The target is the tol-pal system-associated acyl-CoA thioesterase from Aestuariivirga, and its site consists of an exposed strand and the helical surface beside it.

Target sequence: MTYALRVFYEDTDFSGYVYHANYLKYCERARSDYLRVKGVDQTALFDGEDRTAFVVRRMDCNFLSPARFNDELTVETDFREMGGARFELFQTVKRGEQSLFTAAVTVVLIDGRGRPKRIPGDMARVLRG

The starting design is a 63-residue minibinder: SVRLLRAFRYGDIRAFYYEDENGNKVHTFIKGNYVITFRFVNADPSDPIIDEDEIREIMKVLR

Predicted structure:
Amino acid sequence: MTYALRVFYEDTDFSGYVYHANYLKYCERARSDYLRVKGVDQTALFDGEDRTAFVVRRMDCNFLSPARFNDELTVETDFREMGGARFELFQTVKRGEQSLFTAAVTVVLIDGRGRPKRIPGDMARVLRG
Amino acid sequence: SVRLLRAFRYGDIRAFYYEDENGNKVHTFIKGNYVITFRFVNADPSDPIIDEDEIREIMKVLR
Repeated sequence: MTYALRVFYEDTDFSGYVYHANYLKYCERARSDYLRVKGVDQTALFDGEDRTAFVVRRMDCNFLSPARFNDELTVETDFREMGGARFELFQTVKRGEQSLFTAAVTVVLIDGRGRPKRIPGDMARVLRG
Repeated sequence: SVRLLRAFRYGDIRAFYYEDENGNKVHTFIKGNYVITFRFVNADPSDPIIDEDEIREIMKVLR
């Protein structure tokens, strides 16, 4: 699944290079969009009785080449695997066909006390596709 | 076979700066059970220091 964006000055340092943390923010937008398109209502999860939310437990990032002001980027989000309370995604930030950044992401469903919660079977099927 | 270059702490965040087996510079940030690793592949030889404010911003995106 693909999420498109353009780099604005607010994303960059004075030289026009994107700050490292902003790649993570791009990936967060793409994950949120991925879940929304799949029909996962994160607001309903958080507002529910258990107050559950998806959180990133681990993110292994590779910085390959810098993005700059006014670059048109895509974030590709690929599903890798599913566990009981977690799933794994692989995200790639690209400029055209060039990969600029990759991330292996571990996402966990947690309750309001921060404890891992099993992903409901219907939701797991939707995430898997 | 990694080579630790620096280790430091910012409150509840542990930060490790090291060189991996391929010579890439790597930062690992740990807060409780949450882990972020930044690997700079074919990086400029300059030594990027990620300061406390940047580390805090990075850890905020664990959502």

The target strand runs from Val55 to Phe63, with Leu64 just beyond, while the helical surface presents His20, Ala21, Leu24, Lys25, Glu28 and Arg31. The binder pairs its fourth strand with the target strand through backbone hydrogen bonds and rests its helix against the helical surface. Every mutation below is made in the binder, on the best design so far, called the baseline. All structures and outcomes are predictions from a model, and none has been checked by experiment.

What happens when Phe38His and Phe40Val replace two aromatic residues on the binder's fourth strand? The design underperforms the baseline by a wide margin in silico. Phe38 packs against target Leu24, Cys61 and Phe63, and Phe40 against His20 and Phe63, but the mutant cannot be placed reliably. A polar ring and a short branched chain probably cover this largely hydrophobic patch poorly, though their effects cannot be separated.

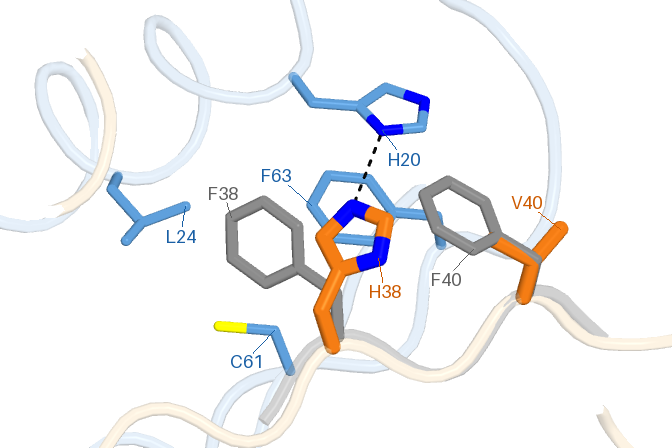
Phe38His and Phe40Val, with old side chains in gray, new ones in orange, and target His20, Leu24, Cys61 and Phe63 in blue. The close-ups each come from a single predicted structure, whose polar contacts are dashed; only those that persist from model to model count as bonds in the text.

How do Ile36Glu and Thr37Leu fare, earlier on the same strand? Together they underperform severely, leaving the binding mode uncertain. In the baseline, Ile36 grazes target Leu24 and Met59, while Thr37 pairs its backbone with Met59 and Cys61. Burying a charge beside nonpolar residues is a plausible cost, but the leucine may contribute too.

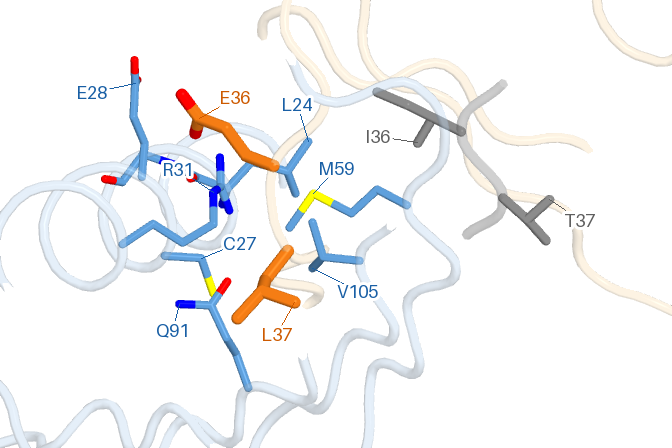
Ile36Glu and Thr37Leu laid onto the earlier design's pose, near target residues including Leu24, Glu28 and Met59.

What does Arg39Gln, also on the fourth strand, do alone? It greatly underperforms the baseline. Glutamine keeps the backbone hydrogen bonds to target Cys61 and Phe63 and still rests against Asn62, but loses arginine's hydrogen bond to Asn62. That bond may matter, since new contacts do not compensate: binder Ile36 settles against target Met59, and binder Glu54 bonds to the backbone of His20 and Ala21.

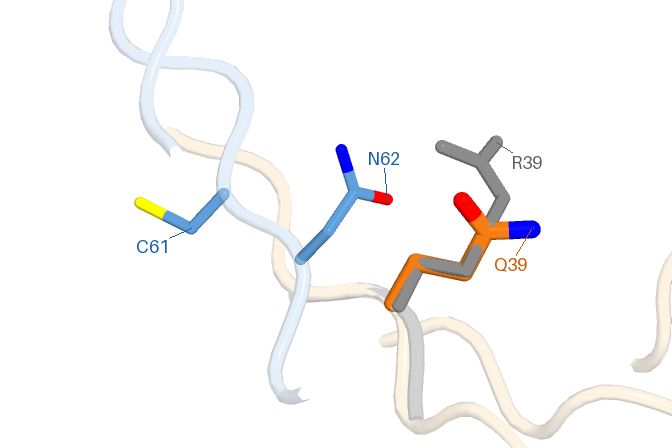
Arg39Gln beside target Cys61 and Asn62.

And if the strand's phenylalanines change through Phe38Trp and Phe40Met? This design underperforms in silico. Tryptophan retains contact with target Leu24, Cys61 and Phe63 and adds His20, Tyr23 and Phe101, while methionine keeps Phe63 but loses His20. Binder Pro48 also reaches target Tyr17 and His20, and binder Ile50 meets His20. Broader contact need not mean a better fit: the larger ring may crowd the patch, or the ring at position 40 may be missed.

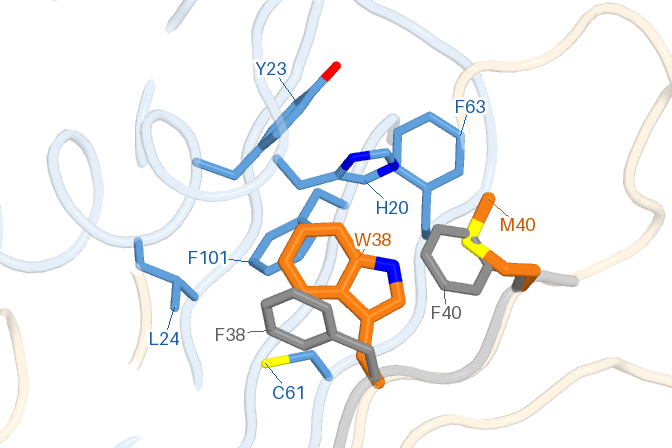
Phe38Trp and Phe40Met among target His20, Tyr23, Leu24, Cys61, Phe63 and Phe101.

Where does Phe38Val lead when paired with Glu54Lys in the binder's helix? The result underperforms heavily. Valine reaches target Phe63 but gives up Leu24 and Cys61. Glu54's hydrogen bond to target His20 also disappears, and the lysine merely brushes Tyr19. Lost hydrophobic coverage, the charge reversal or both could be responsible.

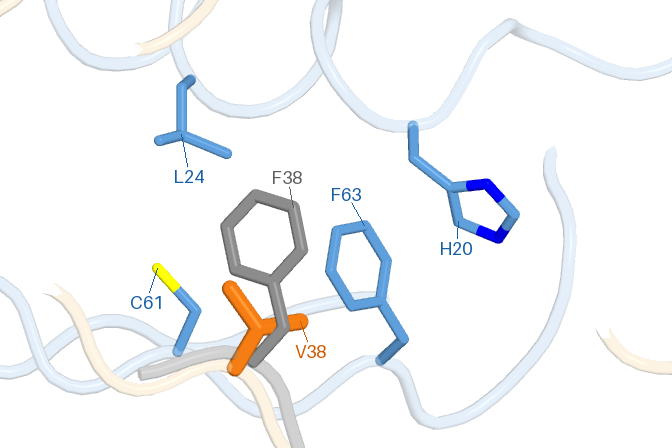
Phe38Val with target His20, Leu24, Cys61 and Phe63.

What comes of Val35Glu on the fourth strand and Val41Ile in the following loop? The design outperforms the baseline in silico and replaces it, so both mutations carry forward. Glu35 preserves valine's backbone pairing with target Arg57 and Met59 and its packing against Arg58, and adds a salt bridge to Arg58. Ile41 keeps the backbone bond to target Phe63 and contact with Leu64, but no longer packs against Asn62. Binder Ile36 now sits against target Leu24 and Met59, and binder Thr37 against Asp60. Charge complementarity is an appealing explanation, although neither mutation is made alone.

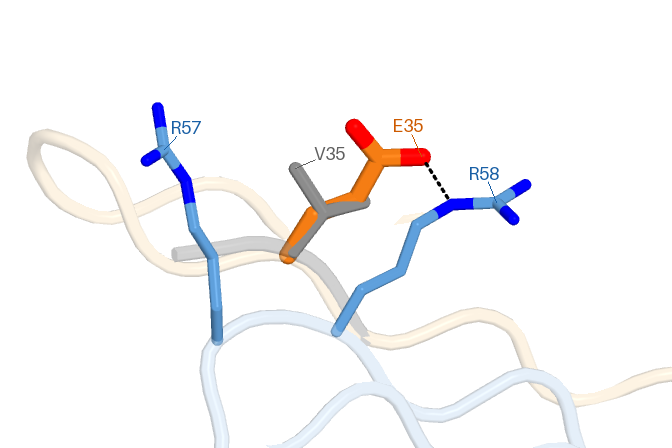
Val35Glu next to target Arg57 and Arg58.

How does this baseline respond to Arg39Leu? The mutant underperforms it by a large margin. Here Arg39 forms a salt bridge with target Asp60 and a hydrogen bond with Asn62, alongside its backbone pairing. Leucine's nonpolar side chain can supply neither, which may be why no dependable arrangement of the complex emerges.

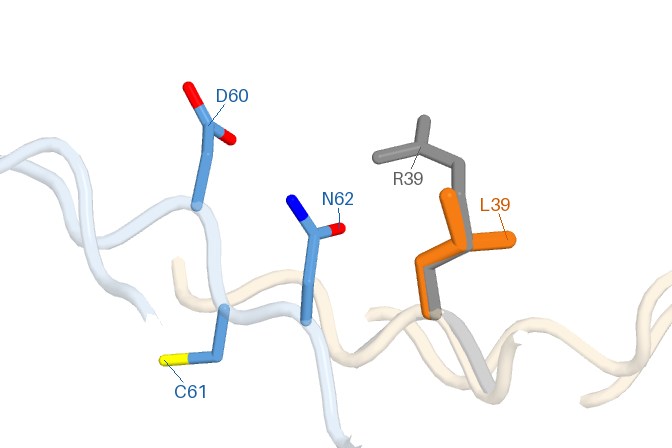
Arg39Leu with target Asp60, Cys61 and Asn62.

What follows from Phe38Tyr combined with Arg63Glu at the binder's C-terminus? In silico, the pair underperforms. Tyrosine maintains the ring's packing against target His20, Leu24, Cys61 and Phe63 and adds a hydrogen bond to His20. Binder Arg63 skims target Glu28, Arg31 and Val56, whereas glutamate finds no lasting partner. The binder's helix gains contacts with target Tyr19 and His20, but binder Ile36 loses its packing against Leu24 and Met59, and Phe40 against His20. The added hydroxyl may disturb its neighbours, though the terminal charge reversal could also count.

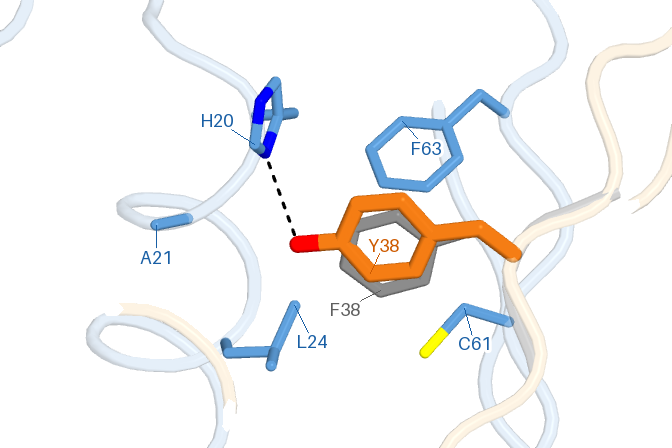
Phe38Tyr amid target His20, Ala21, Leu24, Cys61 and Phe63.

What is the effect of Arg39Gly together with Pro48Tyr in a binder loop? This design underperforms sharply and has no well-defined position on the target. Glycine removes the side chain that engages target Asp60 and Asn62, and it tends to loosen strands. Pro48 has no consistent target contact in the baseline, but replacing it could alter the loop's shape.

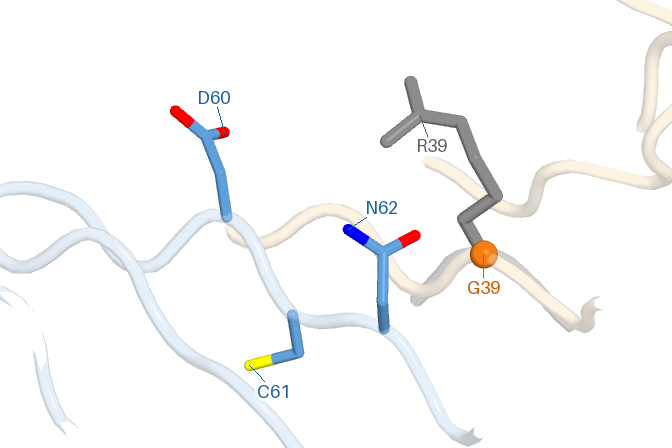
Arg39Gly alongside target Asp60, Cys61 and Asn62.

How does Thr37Ile, in the middle of the fourth strand, compare? It performs about level with the baseline, and threonine stays. Both residues pair their backbones with target Met59 and Cys61 and lie against Asp60, although some packing is lost elsewhere, between binder Ile36 and Leu62 and target Met59, and between binder Val61 and target Lys25. Their shared beta-branched shape suits a strand, and threonine's hydroxyl appears dispensable.

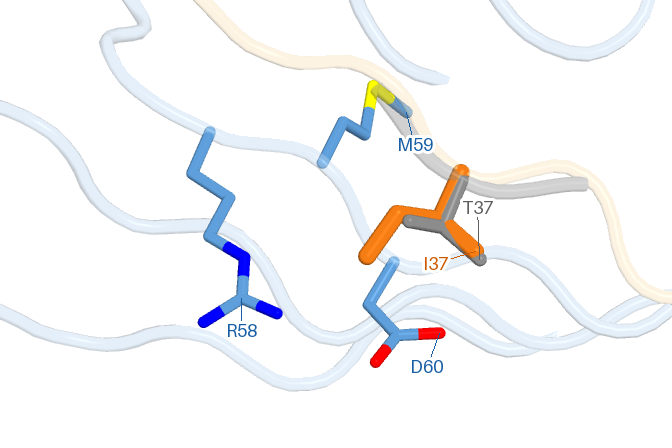
Thr37Ile opposite target Arg58, Met59 and Asp60.

What about Ile36Val, one position earlier? It outperforms the baseline in silico and is carried forward. Isoleucine packs against target Leu24 and Met59, while valine, one carbon smaller, makes only glancing contact with Met59. The contacts do not explain the gain; perhaps the smaller side chain lets the surrounding interface settle more comfortably.

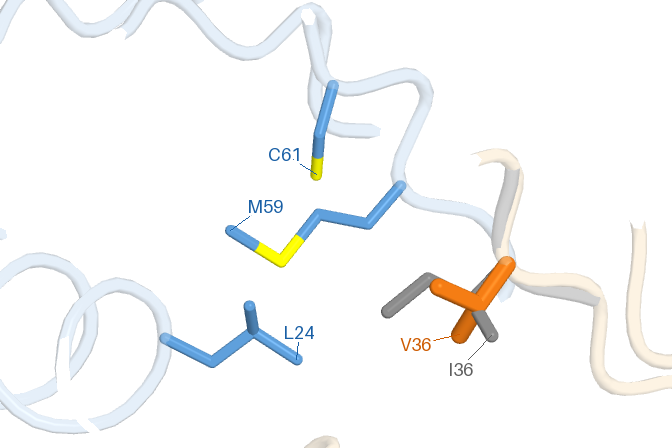
Ile36Val near target Leu24, Met59 and Cys61.

With Val36 in place, what do Phe38Met and Arg63Phe bring? The design underperforms the new baseline. Methionine retains target His20 and Phe63 but loses Leu24 and Cys61. At the binder's terminus, a backbone hydrogen bond to target Arg31 gives way to faint contact with Val55. Binder Glu54 shifts its hydrogen bonding to the backbone of target His20 and Ala21, and binder Leu62 gains a backbone bond to Val56. A flexible chain may fill the patch less well than a flat ring, but either mutation could carry the cost.

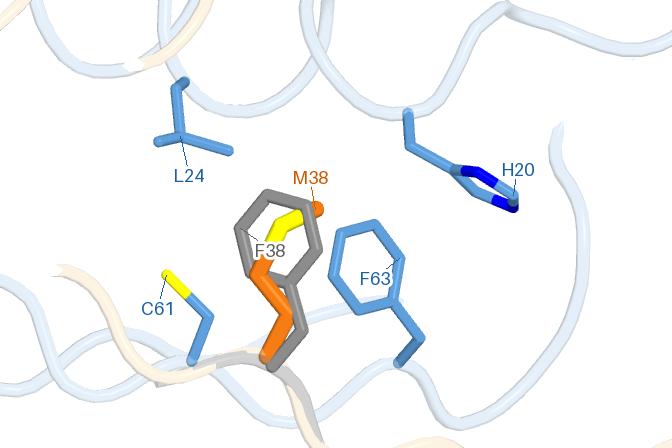
Phe38Met facing target His20, Leu24, Cys61 and Phe63.

What happens when Glu35Asp shortens the acidic side chain on the fourth strand? The design roughly matches the baseline, which keeps glutamate. Aspartate makes the same backbone bonds to target Arg57 and Met59, and the same packing and salt bridge with Arg58. The long, flexible target arginine can apparently meet either acid.

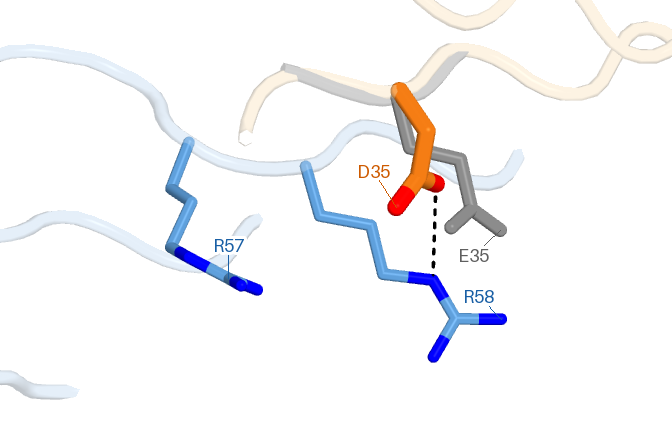
Glu35Asp beside target Arg57 and Arg58.

How do Arg39Pro in the strand and Val61Ile in the helix turn out? They underperform drastically, with no trustworthy placement of the binder. Proline lacks both the backbone NH used in strand pairing and a side chain able to bond with target Asp60 and Asn62. That makes it a likely culprit, although extra bulk where Val61 meets target Leu24 and Lys25 cannot be excluded.

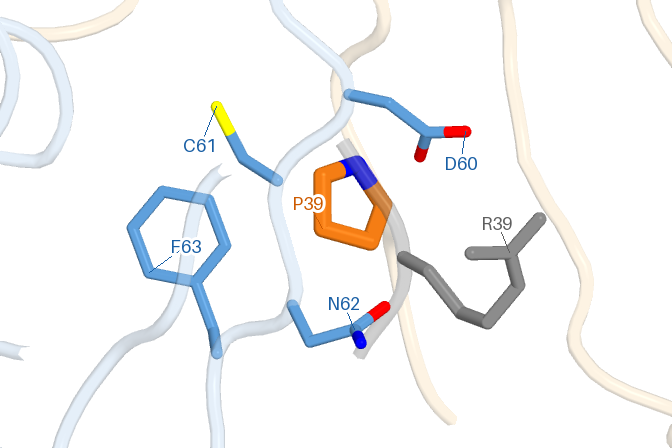
Arg39Pro laid onto the earlier design's pose, with target Asp60, Cys61, Asn62 and Phe63.

What results when Glu57Gln removes a charge from the binder's helix? Performance in silico is essentially unchanged, and Glu57 remains. Its salt bridge with target Lys25 is replaced by light contact with Ala21 and Lys25. The bridge seems to contribute little, as often happens when water competes for charged groups.

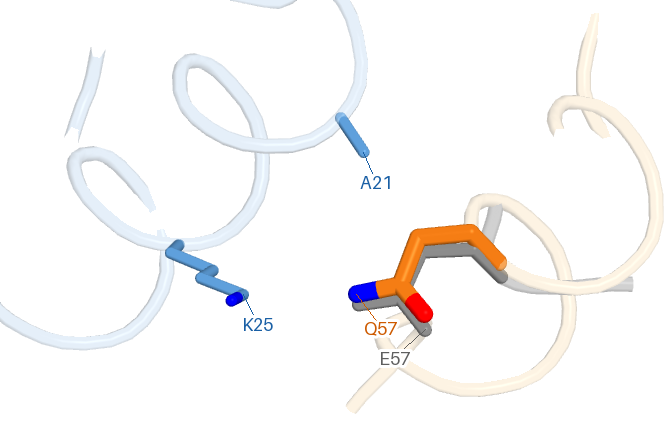
Glu57Gln near target Ala21 and Lys25.

Where do Val36Ala and Arg39Gln, both on the fourth strand, leave the design? It underperforms the baseline by far, and how it would sit on the target is unclear. Alanine trims a side chain that only just reaches target Met59, while glutamine lacks the charge that pairs with Asp60. The earlier result for Arg39Gln alone suggests that it could account for much of this loss.

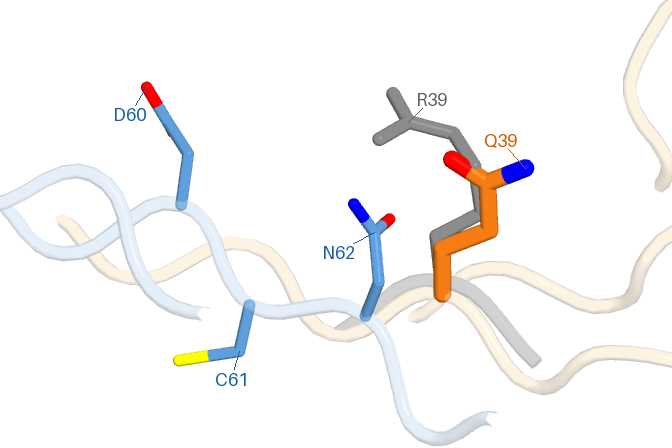
Arg39Gln with target Asp60, Cys61 and Asn62.

And how does Glu57Arg fare alongside Leu62Val, just past the helix? The combination underperforms in silico. Arginine loses the salt bridge to target Lys25 and only grazes Ala21, while valine keeps leucine's contact with target Val56 but not Met59. Since neutralizing position 57 changes little, repulsion from Lys25 or the reduced packing is a likelier cause than the missing bridge itself.

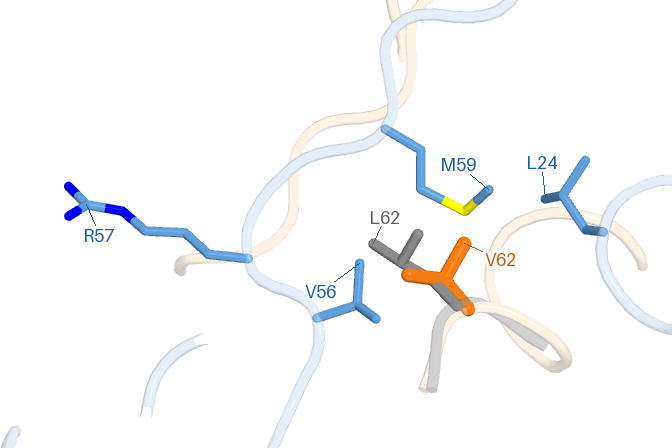
Leu62Val among target Leu24, Val56, Arg57 and Met59.

The best design overall carries Val35Glu, Ile36Val and Val41Ile. It outperforms the starting design in silico, and its interface is predicted with confidence.

Final sequence: SVRLLRAFRYGDIRAFYYEDENGNKVHTFIKGNYEVTFRFINADPSDPIIDEDEIREIMKVLR

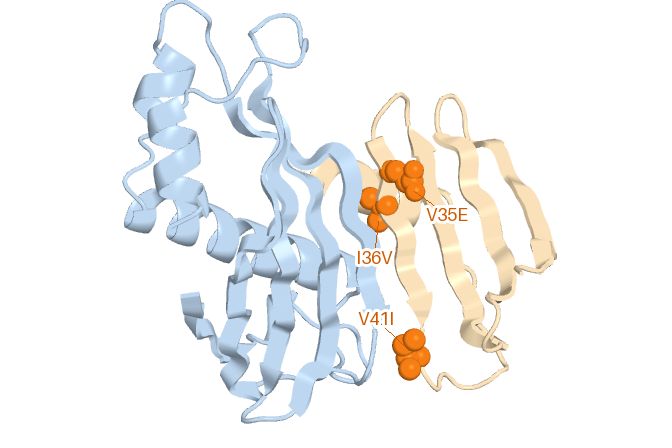
The whole final complex, with the target in pale blue, the binder in pale orange and side chains that differ from the start as orange spheres.

For this target, the predictions favor a binder strand whose backbone, at positions 35, 37, 39 and 41, pairs with target Arg57, Met59, Cys61 and Phe63. They favor arginine at binder position 39, reaching target Asp60 and Asn62, and phenylalanines at 38 and 40 over target His20, Leu24, Cys61 and Phe63, although the evidence for these rings comes from paired mutations. Either acid suits binder position 35 opposite target Arg58, valine is preferred to isoleucine at 36, threonine or isoleucine serves at 37, and a branched hydrophobic residue at 41 meets target Leu64.

In and just beyond the binder's helix, the favored design keeps Glu54 bonded to target His20 and the nonpolar Ile58, Val61 and Leu62 against the target surface, while the charge at 57 appears optional. The predictions argue most clearly against replacing binder Arg39. More tentatively, they disfavor resizing or adding polarity to the rings at 38 and 40, placing a charge at 36, and combining a positive charge at 57 with a shorter side chain at 62.